The starting design is an antibody Fv that sits across a stretch of loops and strands on CcmE, a cytochrome c-type biogenesis protein from Pentapetalae, and reaches over to a helical region nearby. Every structure here, and every effect on binding, is computed rather than measured.

Target: MVFYVTPTDAMEQNKANPRKTKFRLGGLVLEGSVVQPASSPEMEFVVTDLITDILVRYKGALPDLFREGHSVVVEGFVRPNVFFSATEVLAKHDEKYMPGEVAAAIEKNKKKLEEDKEEGSAALAVADEKK

Starting design: VH: QVQLVQSGAEVKKPGASVKVSCKAFGYNFTRYIMHWVRQAPGQGLEWVGWILPRIGLTRYAQKFQGRVTMTRDTSISTAYMELSRLRSDDTAVYYCARASGISAVAMGSWGQGTMVTVSS VL: DIQMTQSPSSVSASVGDRVTIACQASQYISDYLNWYQQRPGKAPQLLIYAASNLHSGVPSRFSGSGSGTDFTLTINSLQPEDFATYYCQQYTRGTSTFGGGTKLEIK

The predicted pose of the binder on its target:
Amino acid sequence: MVFYVTPTDAMEQNKANPRKTKFRLGGLVLEGSVVQPASSPEMEFVVTDLITDILVRYKGALPDLFREGHSVVVEGFVRPNVFFSATEVLAKHDEKYMPGEVAAAIEKNKKKLEEDKEEGSAALAVADEKK
Amino acid sequence: QVQLVQSGAEVKKPGASVKVSCKAFGYNFTRYIMHWVRQAPGQGLEWVGWILPRIGLTRYAQKFQGRVTMTRDTSISTAYMELSRLRSDDTAVYYCARASGISAVAMGSWGQGTMVTVSS
Amino acid sequence: DIQMTQSPSSVSASVGDRVTIACQASQYISDYLNWYQQRPGKAPQLLIYAASNLHSGVPSRFSGSGSGTDFTLTINSLQPEDFATYYCQQYTRGTSTFGGGTKLEIK
């Protein structure tokens, strides 16, 4: 039996009662976060629900449909230094592995961030154009 | 309203270091990547790197690896970029820029820029 | 390293003209490309993200197209405030690169 959580829920649950079995973390791959650090045999990327960010470390091939900015599910453990050690990465064609409540929470957070971005940027752009 | 306010102009000798600050207003500082971009006089834009303030994760352009350090202080909503072993071709305006909410790699809000001049 | 080549490096045009600016990546970058406008003495401003999406508040006379390696920014019915320098920006594999810029001048 595999539990699915957002990054926010994962961090809250880990503080209260750290899981000892593998679970699944659902979120978005943060654009620009994927890298193979010179100091590590593992690749790194960030999984986010747009409120909480978790660094993921993974040794292995990424699935063909893995893409920055898109949905991902990672399976593994939260480690003591508050990173996720992934044993498996699932791409968006496995969307049945991401429960609707997790997907809905991410979409709600995405709308909030879009509103913040638009308000600030739009105001500056309009002001400059009127001069 | 989002506003990024950078520290003042700096004049440095070759071999020195400079630390530029960027104080954020009008949004939750920990929710958005902060980028750093520079522009030499009369030249184009050059991406230096970014920091994710919540966890301190950084990514740097290969050109700056080993010379740049990006940090932040979340208690005062401030990001920092330190560039060491300065040389004359580091003379540029250095911008901080906040990521957009939809795209972490698109830079939606920009600071006013900090001129760093490196001269012997 | 992915290199971004912008063309032309400069263009002269009149108010009301249609202008197209090109950006070419040295390797496949899907739609991971953004466009910026920079007026003299000002910080850059985001115009388009993910190749074709207008940033909030950007006039509809701006549009972007392309994917893979070849991208264009189009300005329909050029306005006086559009005379500026335009940059493309790619991001893949944890790093970003700007194009060299295209200066749009009044004829």

Numbering runs sequentially along each chain, not by an antibody scheme. The heavy chain supplies most of the interface: CDR-H2 lies against target V46, D53 and L55, while CDR-H1 and CDR-H3 span from target L30 to the helical residues L113 and E114. The light chain meets the target loops around G32, V34 and R67. Each mutant is compared with its parent, the best design up to that point.

The first edit is heavy-chain G101R in CDR-H3, where the glycine only grazes target L113. The modelled interaction gets stronger, and this mutant becomes the parent. In a shifted pose, the arginine forms a salt bridge with target D53, hydrogen-bonds to T48 and the L50 backbone, and rests against L50 and L113. It probably helps by reaching across a space that glycine leaves empty.

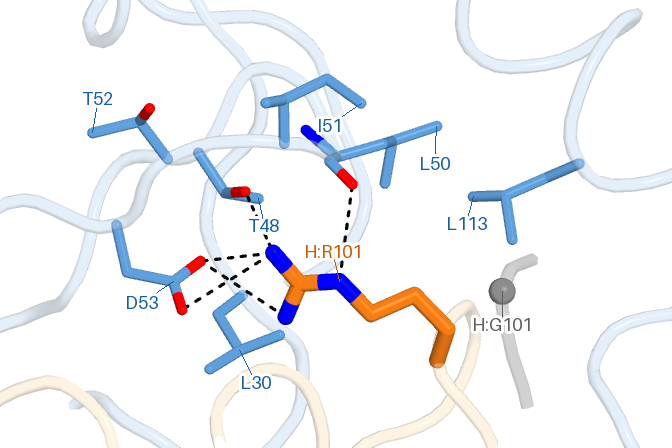
Heavy-chain G101R, with the old residue in gray, the new one in orange, and target residues including T48, L50, D53 and L113 in blue. Here and below, any dashes link polar atoms that lie close in one sampled model; a bond that most other predictions lack is treated as absent in the text.

Heavy-chain N28T changes a CDR-H1 residue that just brushes target E118. Predicted binding is about the same, and the parent stays. The threonine makes no lasting contact, and neighbouring contacts with target E118 and E119 disappear as the pose moves, which suggests that they contribute little.

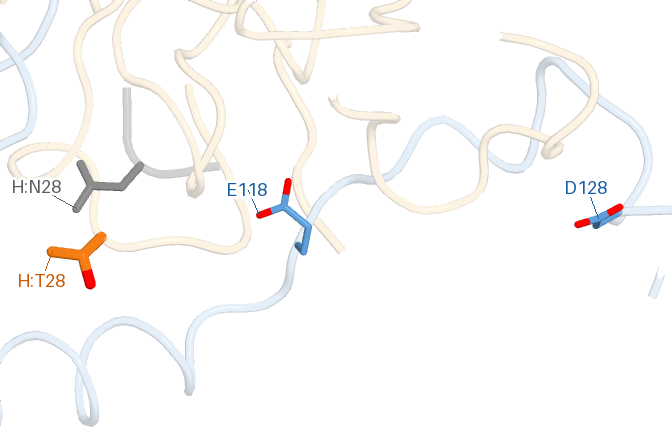
Heavy-chain N28T, shown with target E118 and D128.

In the same loop, heavy-chain Y32H replaces a tyrosine that lies against target E118 in the parent. The mutant performs much like the parent in silico and is not kept. Histidine finds no steady partner, so the tyrosine's contact looks dispensable.

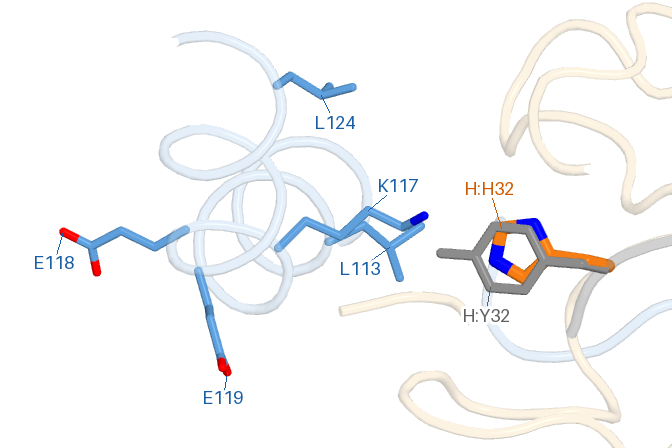
Heavy-chain Y32H, with target L113, K117, E118, E119 and L124.

Heavy-chain R101E reverses the charge of the side chain that engages target T48, L50, D53 and L113. The edit is predicted to weaken binding, so arginine stays. Glutamate gives up those partners and pairs with target K117 in an altered pose. An acid presumably sits poorly beside target D53, and the new salt bridge does not appear to compensate.

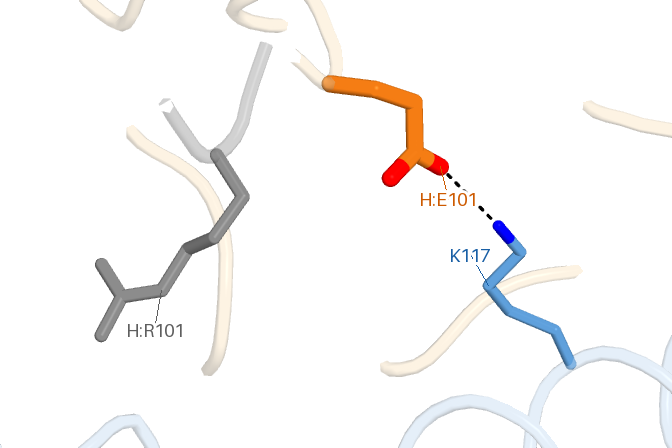
Heavy-chain R101E and target K117, with the old binder laid onto the new pose.

In CDR-H2, heavy-chain L52T shortens a leucine that packs against target V46 and D53. This mutant underperforms in silico and is dropped. The threonine only skims target L30 and D53, so the likely cost is lost packing against the strands, which a smaller, more polar side chain cannot supply.

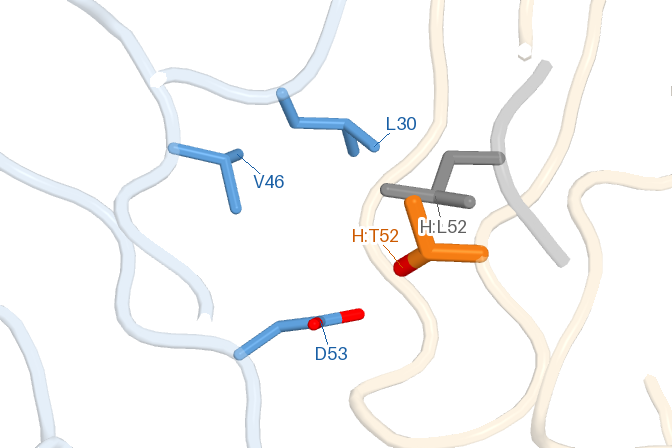
Heavy-chain L52T beside target L30, V46 and D53.

Light-chain G94W puts tryptophan in CDR-L3, at a glycine whose backbone hydrogen-bonds to that of target V34. By the model, the mutant is far less likely to bind, and glycine is retained. No reliable pose emerges, so there are no new contacts to interpret. The indole may have no room, or the loop may need a backbone conformation that favors glycine.

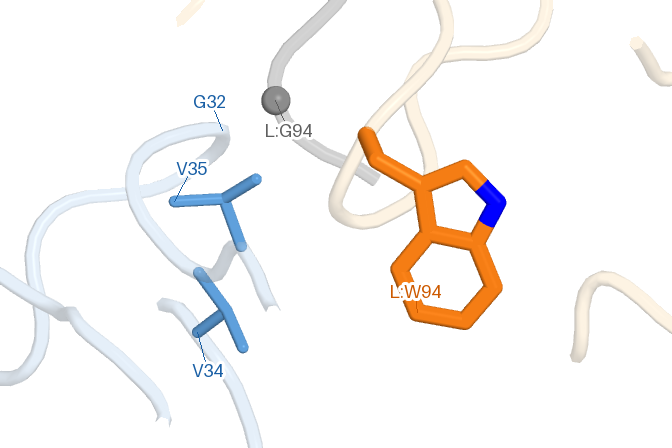
Light-chain G94W, shown with target G32, V34 and V35.

Light-chain Y32K replaces a CDR-L1 tyrosine that hydrogen-bonds to target R67. The result is expected to be a stronger binder and becomes the parent, carrying heavy-chain R101 with it. The lysine forms a salt bridge with target E31, while light-chain S30 and D31 also let go of target R67. Pairing with the acidic loop residue seems to be worth more than those polar contacts together.

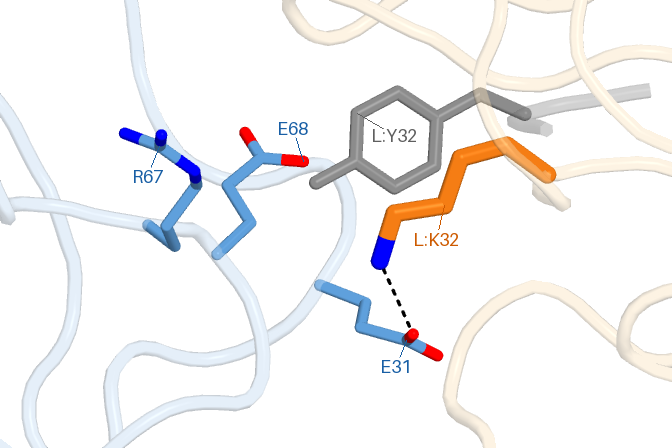
Light-chain Y32K among target E31, R67 and E68.

Back in CDR-H2, heavy-chain I55H changes an isoleucine in marginal contact with target L55. The modelled interaction gets weaker, and the edit is left behind. Histidine gains a hydrogen bond to the target D53 backbone, but the pose moves: heavy-chain L52 comes off target D53, and heavy-chain R59 loses its salt bridge to target E44. Those losses may outweigh the gains.

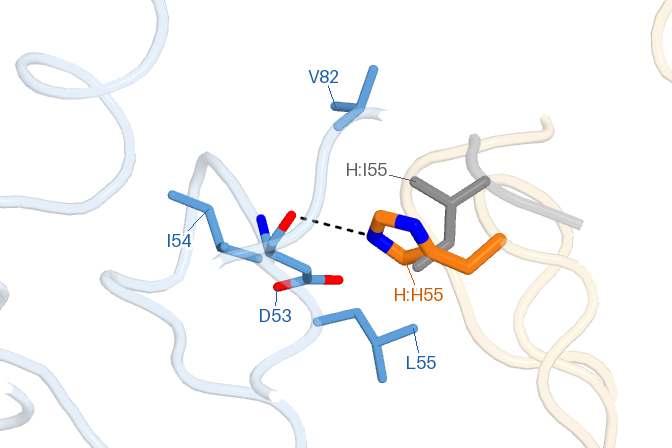
Heavy-chain I55H, with target D53, I54, L55 and V82.

Heavy-chain R101Y puts an aromatic ring in place of the arginine that bridges to target D53 and touches T48, L50 and L113. It outperforms the parent in silico and takes its place. The tyrosine lies against target L30 and D53 and hydrogen-bonds to D53, while heavy-chain L52 settles onto target L30 and V46. Positive charge is evidently not required here. A ring with a polar tip probably suits this mix of hydrophobic and acidic surface better.

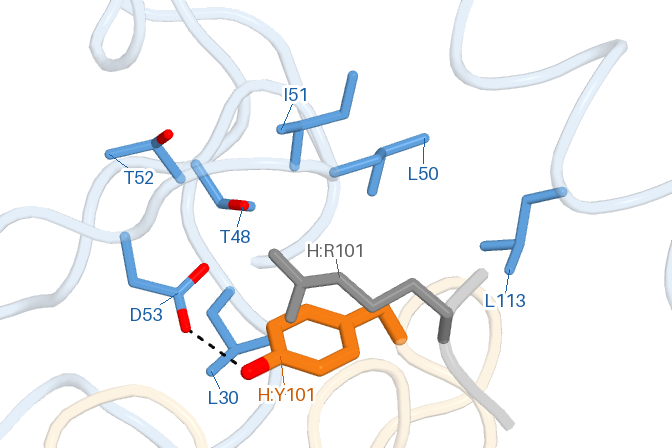
Heavy-chain R101Y, with target residues including L30, T48, L50 and D53.

Heavy-chain Y101S keeps a hydroxyl but removes the ring that covers target L30 and D53. This is predicted to weaken binding greatly, and tyrosine stays. Serine holds no steady contact, and in the shifted pose heavy-chain A104 loses its packing against target L30 and E31. A hydroxyl seems to be of little use without the reach and bulk behind it.

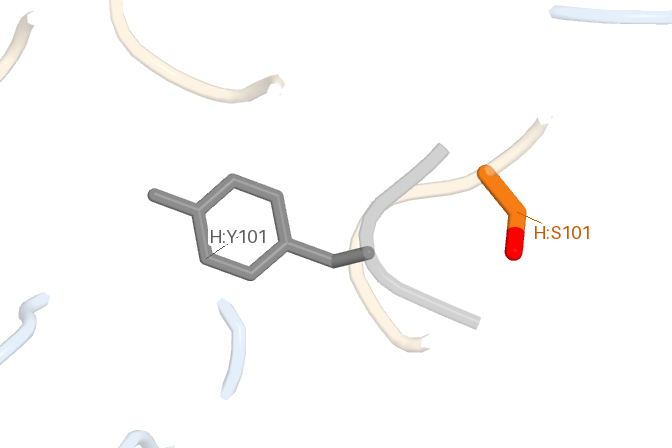
Heavy-chain Y101S, with the old binder laid onto the new pose and no target residue near enough to draw.

Light-chain R93I changes a CDR-L3 arginine that lightly touches target V34, V35 and E68. The modelled interaction is essentially unchanged, so the parent stands. Isoleucine keeps only a glancing contact with target E68, consistent with a side chain at the rim of the interface.

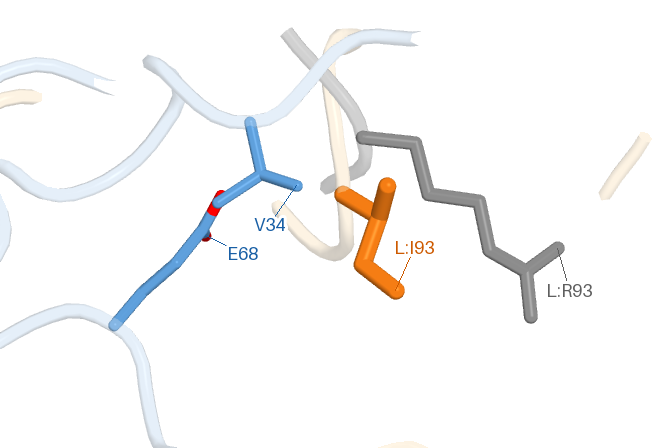
Light-chain R93I near target V34 and E68.

Heavy-chain Y101E exchanges the tyrosine on target L30 and D53 for an acid. The mutant is expected to be a weaker binder and is set aside. Glutamate again turns to target K117, this time also coming close to the like-charged E114. Lost ring packing and charge repulsion are plausible causes, and the salt bridge may explain why the penalty is milder than with serine.

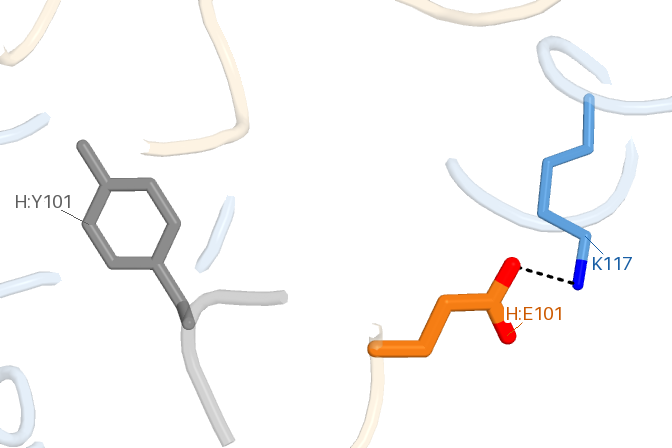
Heavy-chain Y101E and target K117, with the old binder superposed on the new pose.

Heavy-chain L57T trims a CDR-H2 leucine resting on target L55. By the model, the mutant is about as likely to bind as the parent, which is retained. Threonine only grazes target V46 and L55, and the backbone hydrogen bond from light-chain G94 to target V34 is lost. New packing of heavy-chain W50 on target G32 and heavy-chain R54 on target T52 may offset this.

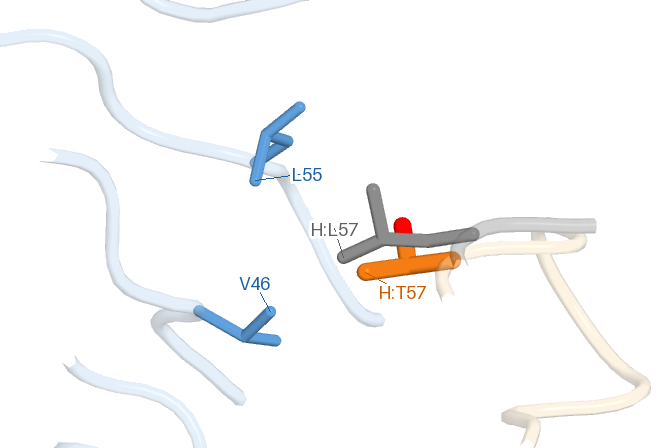
Heavy-chain L57T beside target V46 and L55.

Heavy-chain I102E places a charge on a CDR-H3 residue that leans on the target helix at K110, L113 and E114. Predicted binding hardly changes, and the edit is not carried forward. Glutamate has no stable partner, and heavy-chain Y101 moves from target L30 and D53 to K117. The contacts do not explain why this costs so little, which argues against reading any one pose too literally.

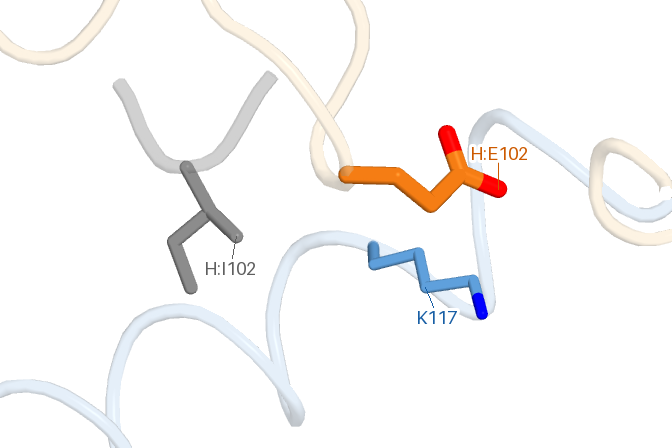
Heavy-chain I102E and target K117, with the old binder laid onto the new pose.

The best design of the series combines heavy-chain G101Y with light-chain Y32K. It is expected to be a far stronger binder than the start, although its interface is predicted with only moderate confidence.

Final design: VH: QVQLVQSGAEVKKPGASVKVSCKAFGYNFTRYIMHWVRQAPGQGLEWVGWILPRIGLTRYAQKFQGRVTMTRDTSISTAYMELSRLRSDDTAVYYCARASYISAVAMGSWGQGTMVTVSS VL: DIQMTQSPSSVSASVGDRVTIACQASQYISDKLNWYQQRPGKAPQLLIYAASNLHSGVPSRFSGSGSGTDFTLTINSLQPEDFATYYCQQYTRGTSTFGGGTKLEIK

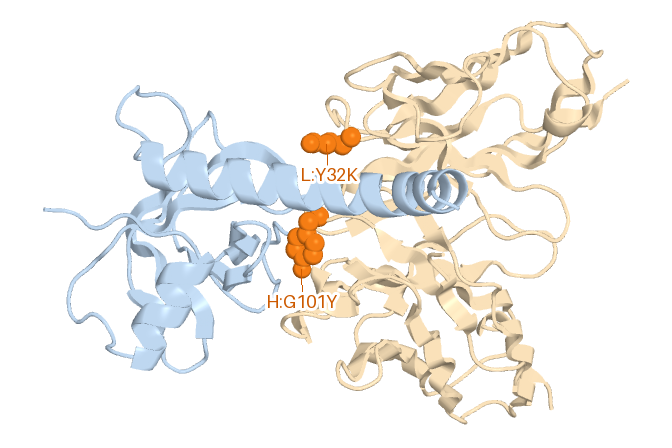
The whole final complex, with the target in pale blue, the binder in pale orange, and side chains that differ from the start as orange spheres.

Against this target, the predictions favor a binder centred on the patch formed by target L30, E31, V46 and D53. Heavy-chain position 101 wants a large side chain that can both pack and donate a hydrogen bond, with tyrosine ahead of arginine. Light-chain position 32 does better with a lysine facing target E31, and heavy-chain position 52 with leucine's hydrophobic bulk against the strands. Heavy-chain positions 28, 32, 57 and 102 and light-chain position 93 tolerate the edits tried, without gain. The model disfavors small or acidic residues at heavy-chain 101, threonine at heavy-chain 52, histidine in place of heavy-chain I55, and a bulky tryptophan in place of light-chain G94.